# Fitting a nanobody to an acidic site on a thiolation domain

A surface that mixes carboxylates with exposed hydrophobic side chains poses an awkward chemical problem. Covering the hydrophobic groups is favorable, but covering their acidic neighbors strips away water, a cost the binder has to repay with hydrogen bonds or opposite charges. The site here was such a surface, formed by helices and loops of an amino acid thiolation domain containing protein from Pseudonocardiaceae. All structures and binding effects described below were computed rather than measured.

Target sequence: MDSALADLGREYEVVVGRPLDRPHLDIFDLGLDSMAVLALIGRLRDLGYPVRMDDFVNAESLHEVARAMAGTRA

Starting nanobody (VHH): QVQLVESGGGLVQPGGSLRLSCVASGFTFSDYNMNWFRQAPGKEREFVAGVIRGDGSTYYADSVKGRFTVSRDDAKNTVYLQMNSLKPEDTGVYYCKRSGTLLNPSLWGQGTQVTVSS

Predicted structure:
Amino acid sequence: MDSALADLGREYEVVVGRPLDRPHLDIFDLGLDSMAVLALIGRLRDLGYPVRMDDFVNAESLHEVARAMAGTRA
Amino acid sequence: QVQLVESGGGLVQPGGSLRLSCVASGFTFSDYNMNWFRQAPGKEREFVAGVIRGDGSTYYADSVKGRFTVSRDDAKNTVYLQMNSLKPEDTGVYYCKRSGTLLNPSLWGQGTQVTVSS
């Protein structure tokens, strides 16, 4: 969980341009649209996480996405 | 019809208390994280407090910790914000928000005015 959230936060900052200070807020409050989510997925997959759009479609926060990422890195 | 309706705002003296309510309809309330935001005139809307679906964990902006308590009653489709030790800086319109996902956009209530002045 902690390393997955840290990786997600770093890649989020690259895509969005600001730190992930409140990972419990929804994707819209965090400045993510569909294109930004696709970019984030690509970056996380480059790190070895097998994330897909399915992991984001019903997630109400990036904290939920990080929970799903935990322990999945190839 | 999907909607959120806030109530309980008003005029109160510094140090006073108010309890806000937000009644939800048209969706399965227990499936969503619920949040309170506020907006003072000329300022951006800011996060105040949130309560998570499932375990009911709560989160607060630093400016309200220890003074405000968010809670939810899934049987009544209602989220509450108990505001104690109110300060003039707490003045603003308070909005109830249902968290969004890529499939279900976030939903905002109409807001309720809270004014803290002597």

Numbering runs sequentially along each chain and follows no antibody scheme. Substitutions always refer to the binder.

In the starting model, the binder's Y32 and N33 (CDR1), R53 (CDR2), and S99 and T101 (CDR3) gathered around the target's loop residue E60. Also in CDR3, K97 formed salt bridges with target D26 and D29, G100 made a backbone hydrogen bond to target D26, and L102 and L103 covered the hydrophobic patch around target V57. The binder's framework residue F47 rested against target R22, H24 and L25.

## 1. Y59F + T101R + S106G

Against the target, Y59F + T101R + S106G made for a better predicted binder than the starting design. In CDR3, T101 had hydrogen-bonded to the backbone of target V57 and touched N58, A59 and E60. R101 kept the N58 and E60 contacts and added a salt bridge to E60. In CDR2, F59 lay against target H24 as the tyrosine had, while S106G removed only a glancing CDR3 contact with target D26 and F28.

Elsewhere, binder R53 lost its salt bridge to target E60, S99 its packing against E60, and L102 its backbone hydrogen bond to target V57. The new charge pair plausibly outweighed these losses, although no substitution was isolated. All three were carried forward.

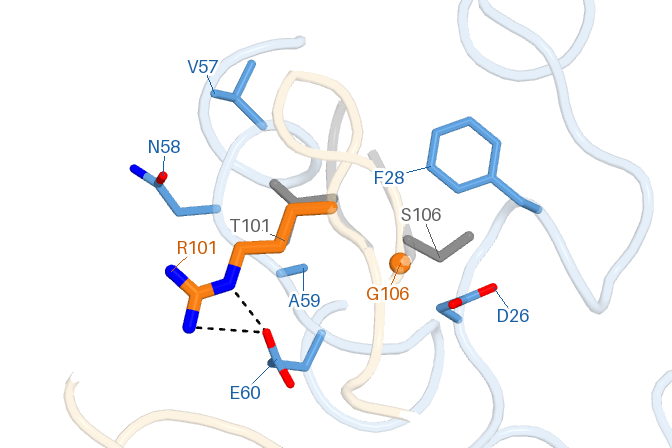
T101R and S106G near target D26, F28 and V57 to E60, with old side chains in gray, new ones in orange and target residues in blue. Here and below, any dashes link polar atoms that lie close in one sampled model; the text follows the consensus of the predictions, so the two can differ.

## 2. R101N

Predicted engagement of the target by the R101N variant waned relative to the best design so far. The asparagine gave up the salt bridge, hydrogen-bonding instead to target E60 and the backbone of N58. Binder S99 gained a hydrogen bond to E60, while binder N33 stopped packing against it. Neutral hydrogen bonds apparently could not fully replace a positive charge beside this carboxylate, and R101 stayed.

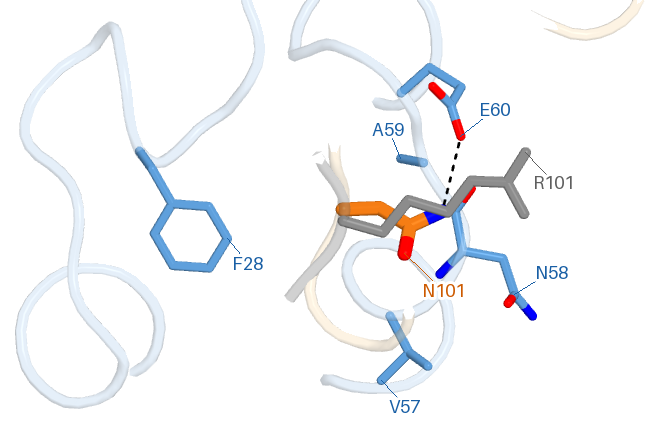
R101N beside target F28, V57, N58, A59 and E60.

## 3. F59Q + K97Y

Had F59Q + K97Y been adopted, the target would have been held far more weakly, according to the prediction. The variant had no reliable binding pose, so only the old contacts could guide interpretation. Binder F59 had covered target H24, and K97 had paired with target D26 and D29. A neutral, bulky tyrosine may have left those aspartates without a countercharge, though the glutamine could also have contributed. Neither substitution was kept.

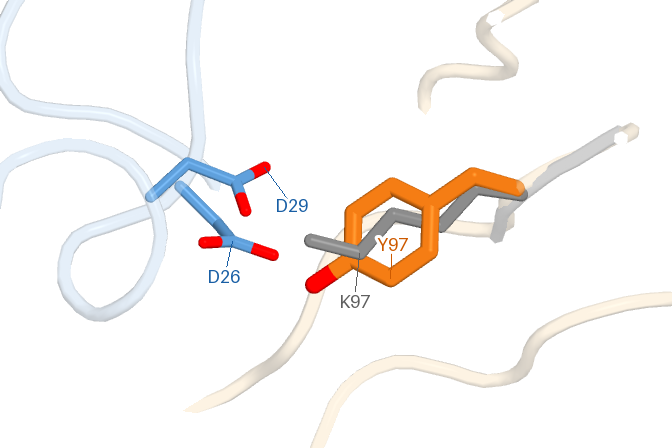
K97Y superimposed on the earlier design's pose, with target D26 and D29.

## 4. Y32V + K97R + L102P

Y32V + K97R + L102P was predicted to leave the nanobody binding much less tightly, and the complex could not be modelled with confidence. Valine removed the ring that had lain against target E60. Arginine preserved the charge facing target D26 and D29 but changed its reach and shape. Proline, which restricts the backbone, replaced a leucine that had touched target I27, M53 and V57. Any of these might have done the damage, and the set was dropped.

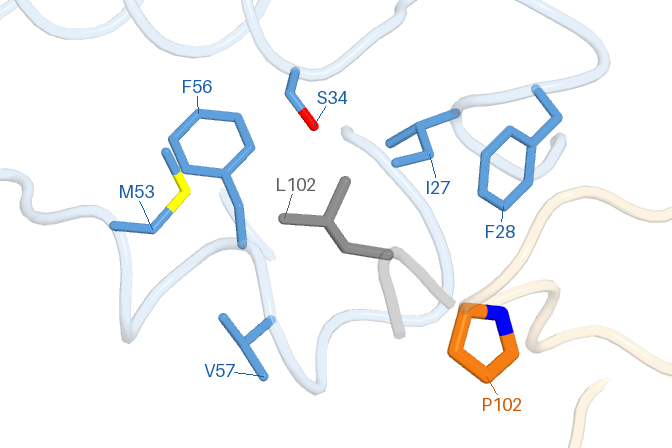
L102P laid onto the earlier design's pose, among target I27, F28, S34, M53, F56 and V57.

## 5. R101G + L102M

For R101G + L102M, the predicted outcome was a large loss of affinity, with no dependable pose. Glycine removed the side chain that had paired with target E60 and probably loosened CDR3. Methionine remained hydrophobic but offered target I27, M53 and V57 a more flexible, unbranched partner. Design 1 remained the best so far.

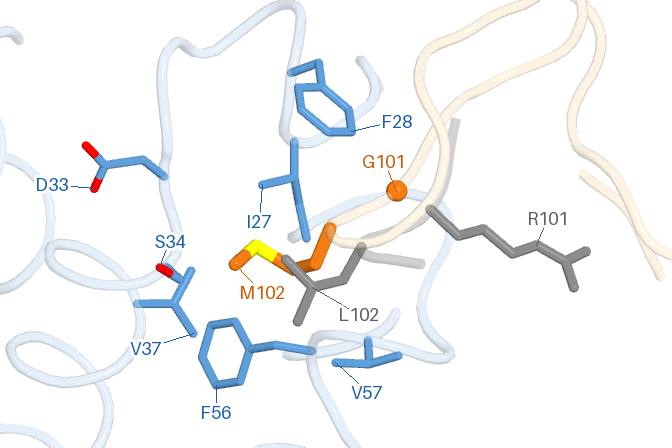
L102M and R101G with nearby target residues, including I27, F28, S34, F56 and V57.

## 6. R101S

R101S made for a far worse computed binder and was discarded. No trustworthy pose emerged, but this time a single substitution was responsible. Serine is short and neutral, and it probably could replace neither the arginine's salt bridge to target E60 nor its contact with N58. Asparagine had still reached both residues and suffered less, which suggested that reach mattered here as well as charge.

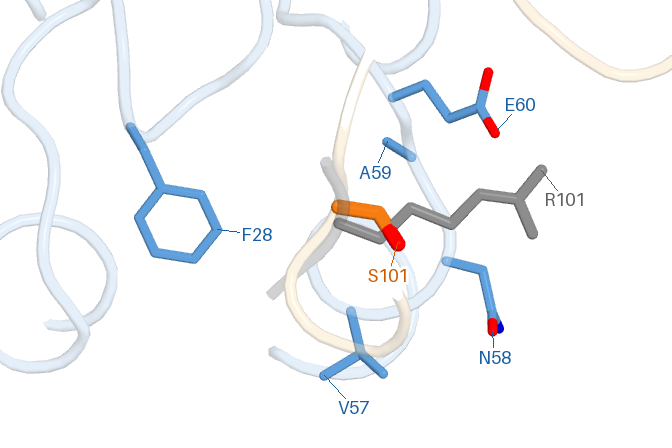
R101S next to target F28 and V57 to E60.

## 7. N33Y + G100K + R101H

Modelled engagement by the N33Y + G100K + R101H variant fell sharply, and its placement on the target was uncertain. Binder N33 had made a backbone hydrogen bond to target E60, and G100 one to target D26, so larger side chains may have crowded these close approaches. Histidine, mostly uncharged at neutral pH, was also an unlikely substitute in the salt bridge with E60. Adding a lysine next door did not rescue the combination, which was rejected.

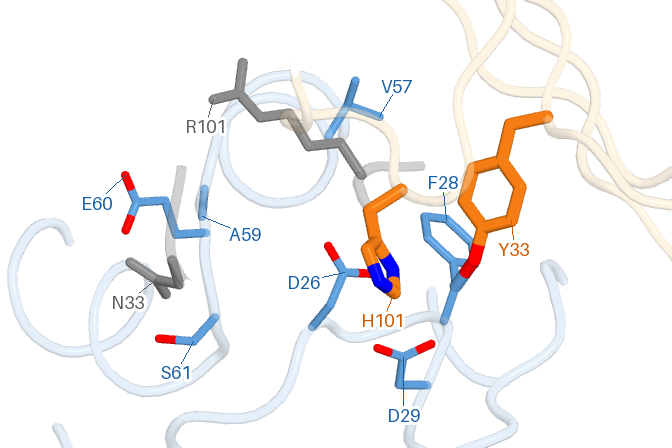
R101H and N33Y with target D26, F28, D29, V57, A59, E60 and S61.

## 8. G100Y + R101L + L102M

With G100Y + R101L + L102M in place, the target was expected to be held far more weakly. This rewrote the CDR3 stretch that had linked target D26, E60 and the patch around V57, and no convincing pose remained. A likely problem was that a largely hydrophobic loop offered the carboxylates little in exchange for their water. The binder kept G100, R101 and L102.

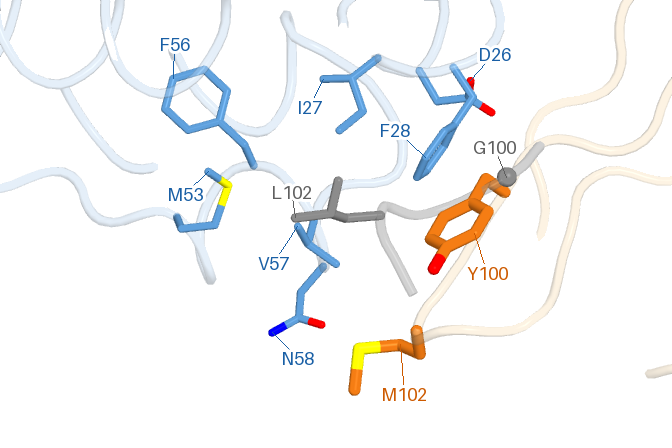
G100Y and L102M near target D26, I27, F28, M53 and F56 to N58.

## 9. D31E + S99T

By prediction, D31E + S99T left the nanobody binding the target more tightly. In CDR3, S99 had only grazed target D26 and E60, whereas T99 sat against D26 and hydrogen-bonded to E60. Threonine keeps serine's hydroxyl and adds a methyl group, which may have filled space and helped orient that hydroxyl. Binder I52, in CDR2, also came into contact with target H24.

Position 31 in CDR1 barely reached target E60 with either acidic side chain. The contacts therefore pointed toward S99T, but it was not tested alone. Both substitutions entered the best design so far.

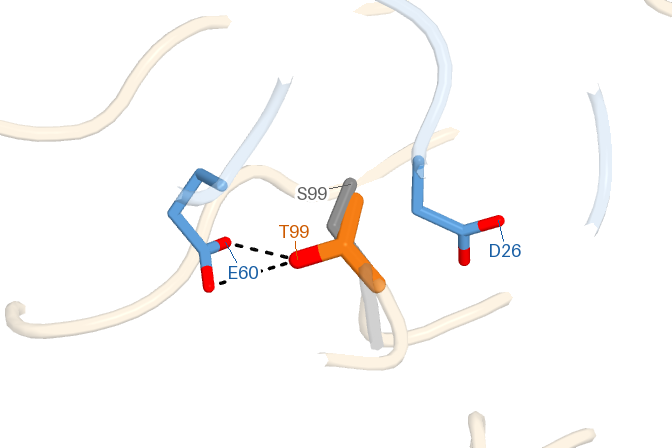
S99T with target D26 and E60.

## 10. E31Y + Y32N

The computed result for E31Y + Y32N was a steep drop in affinity from design 9, with no credible pose. Binder E31 had been marginal to the interface, while Y32 had rested against target E60. Losing that ring seemed the likelier cause, and a tyrosine one position earlier evidently did not compensate. The pair was set aside.

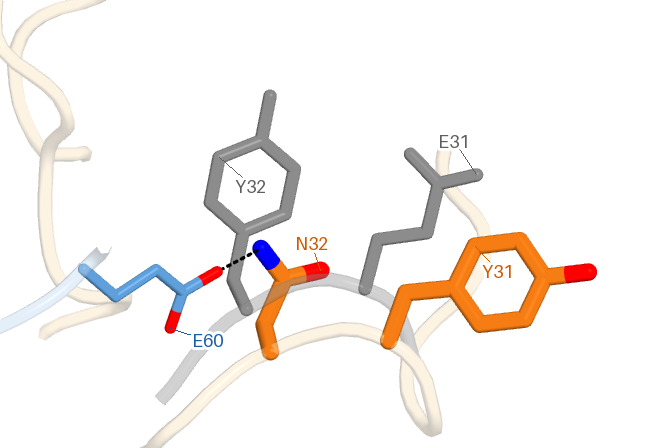
Y32N and E31Y beside target E60.

## 11. F59W + L103M

Against the target, F59W + L103M made for a much poorer predicted binder. W59 still lay on target H24, but the neighboring contacts shifted: binder F47 gained contact with that histidine and binder I52 lost it. In CDR3, M103 only brushed target V57, where leucine had packed against it. The larger indole may have disturbed the fit around H24, the methionine may have covered V57 too loosely, or both. Neither was retained.

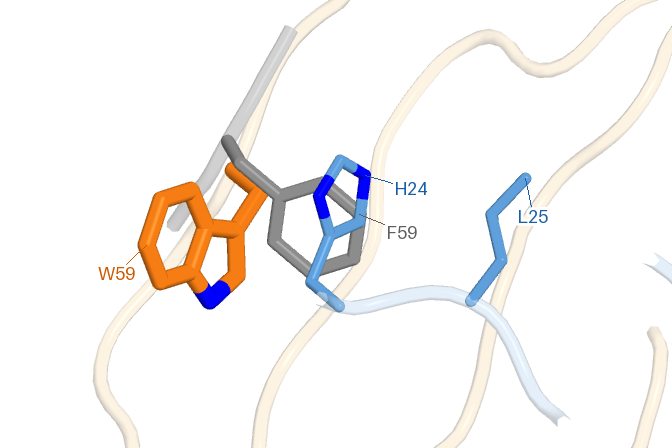
F59W with target H24 and L25.

## 12. F59N + L102I + L103F

Engagement by the F59N + L102I + L103F variant weakened greatly in the prediction, leaving no pose reliable enough to interpret. Asparagine took away the aromatic face against target H24. Isoleucine moved a branch closer to the backbone at the position that had met target I27, M53 and V57, and phenylalanine enlarged its neighbor beside V57. The effects could not be separated, and design 9 stood.

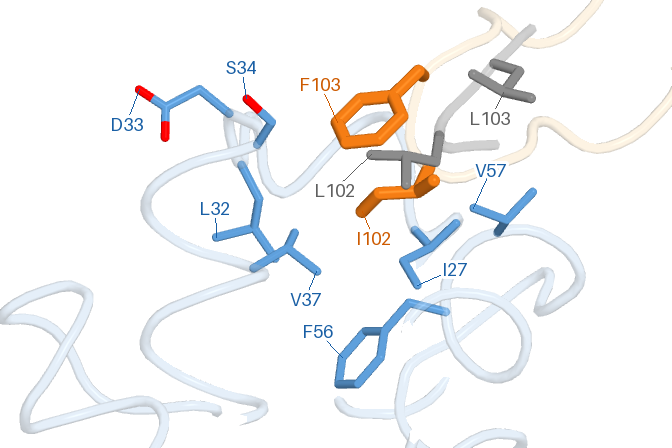
L102I and L103F among target I27, L32, D33, S34, V37, F56 and V57.

## 13. T99G + R101T

Adopting T99G + R101T would have meant a much weaker predicted hold on the target. The new contacts could not be established, but the substitutions removed both T99's hydrogen bond and R101's salt bridge to target E60, along with the side chain resting on target D26. This presumably left the acidic loops short of partners, and both substitutions were dropped.

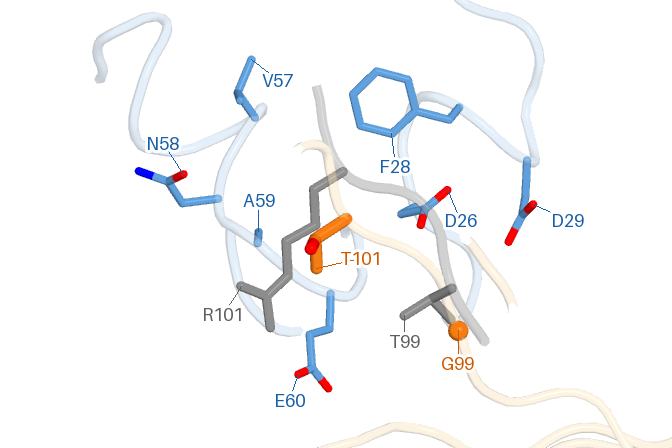
R101T and T99G near target D26, F28, D29 and V57 to E60.

## 14. I52L + G100V

I52L + G100V was expected to leave the nanobody binding far less tightly, and it yielded no dependable complex. Leucine reshaped the CDR2 side chain that had touched target H24. Valine put a branched group where glycine's backbone had hydrogen-bonded to target D26. Every replacement of G100 had accompanied a large loss, consistent with a need for glycine's small size or backbone freedom, although none came alone. Binder I52 and G100 stayed.

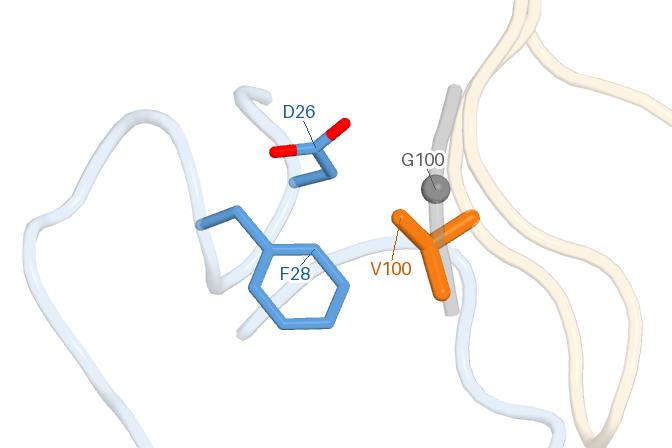
G100V overlaid on the earlier design's pose, with target D26 and F28.

## 15. N33D + F59Y + R101N

For N33D + F59Y + R101N, the prediction was a large loss of affinity, with the binding mode unresolved. R101N alone had been less harmful in an earlier background, and F59Y restored the starting residue against target H24. N33D placed a negative charge near target E60 just as the arginine's positive charge disappeared, making repulsion a reasonable suspect. Nothing was carried forward.

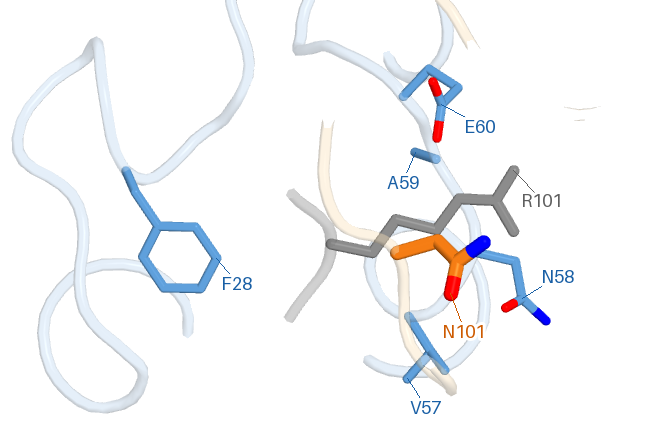
R101N placed on the earlier design's pose, beside target F28 and V57 to E60.

## 16. N33A + I52T + K97R

N33A + I52T + K97R made for a far worse modelled binder that could not be placed reliably. Alanine trimmed the side chain against target E60, and threonine made the partner of target H24 smaller and more polar. K97R appeared in a second heavy loss, hinting that target D26 and D29 suited lysine's geometry as well as its charge, though other substitutions accompanied it both times. Design 9 was kept.

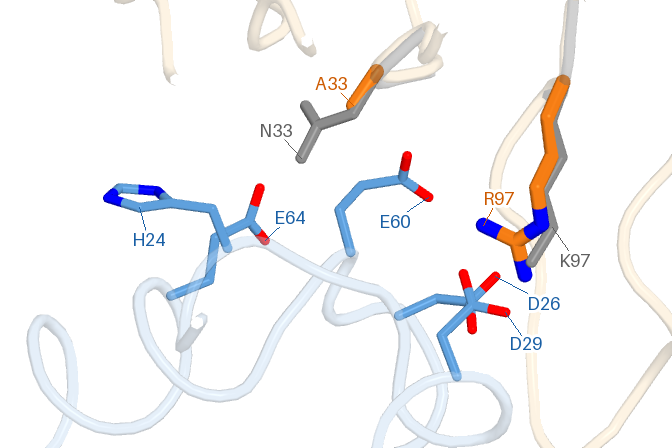
N33A and K97R mapped onto the earlier design's pose, with target H24, D26, D29, E60 and E64.

## 17. Y32W

Predicted engagement by the Y32W variant waned drastically. Tryptophan lay against target E60 as tyrosine had, and the only contact lost was between binder I52 and target H24. The larger CDR1 ring may have shifted the nanobody, but the contacts did not explain so large a penalty. Y32 was retained.

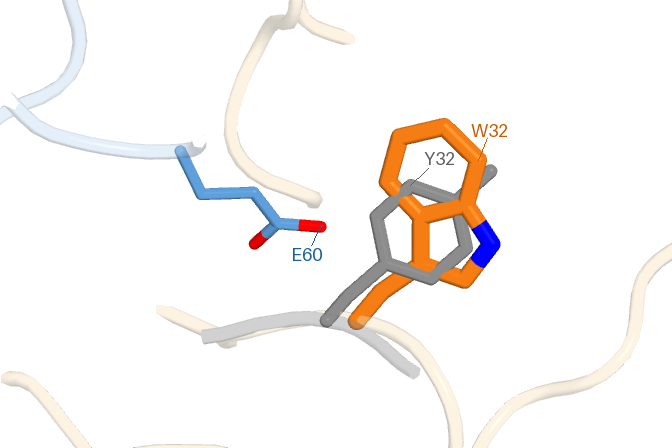
Y32W next to target E60.

## 18. L103F

With L103F, the target was predicted to be held more tightly than by design 9. Phenylalanine rested on the target's helical residue V57, as leucine had, so the gain involved no new partner for this position. The broader, more rigid ring may simply have covered the valine better. This result also suggested that design 12 had suffered from its other substitutions or from their combination with this one. L103F was kept.

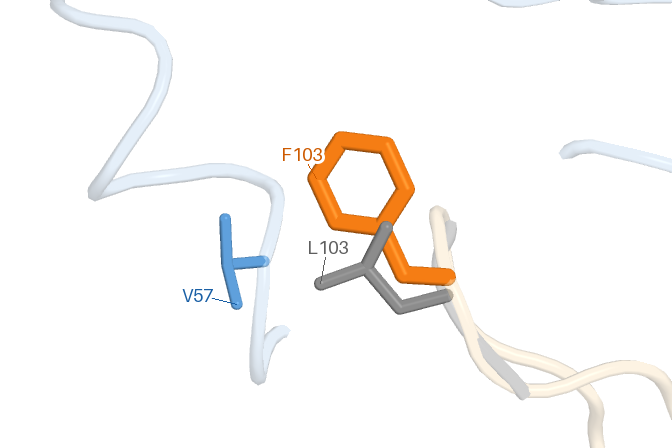
L103F beside target V57.

## The best design and what the target wants

Design 18 was the best overall, carrying D31E + Y59F + S99T + T101R + L103F + S106G. Its predicted binding was far better than that of the starting nanobody, although confidence in the modelled interface was only moderate.

Final sequence: QVQLVESGGGLVQPGGSLRLSCVASGFTFSEYNMNWFRQAPGKEREFVAGVIRGDGSTFYADSVKGRFTVSRDDAKNTVYLQMNSLKPEDTGVYYCKRTGRLFNPGLWGQGTQVTVSS

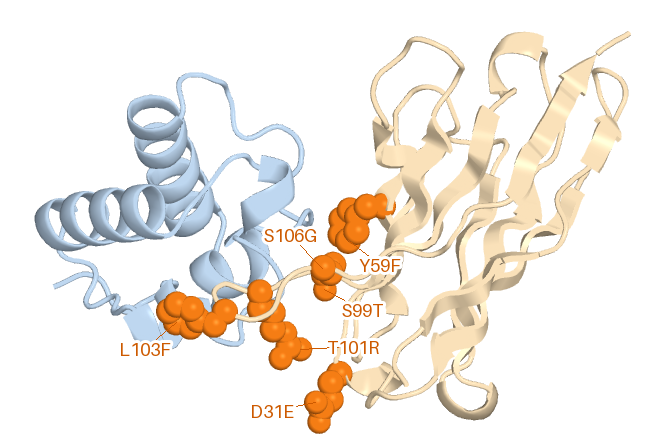
The whole final complex, with the target in pale blue, the binder in pale orange and side chains that differ from the start as orange spheres.

The predictions favored a CDR3 that answered both sides of the site's chemistry. For the acidic loops and their neighbors, that meant lysine at binder position 97 against target D26 and D29, threonine at 99 between target D26 and E60, glycine at 100, and a long, positive arginine at 101 against target E60. For the hydrophobic patch, it meant leucine at 102 against target I27, S34, M53 and V57, and phenylalanine at 103 over V57. Around this core, binder Y32, N33 and R53 flanked target E60, with R53 also pairing with target E64, while the hydrophobic F47, I52 and F59 covered the target's R22 to L25 loop.

Single substitutions supported Y32, R101 and F103 most directly, and argued against tryptophan at 32 or a short, neutral residue at 101. On the less certain evidence of combined substitutions, the predictions also favored avoiding bulk at 100, negative charge at 33, small polar residues or tryptophan at 59, and even conservative replacements of K97 or L102.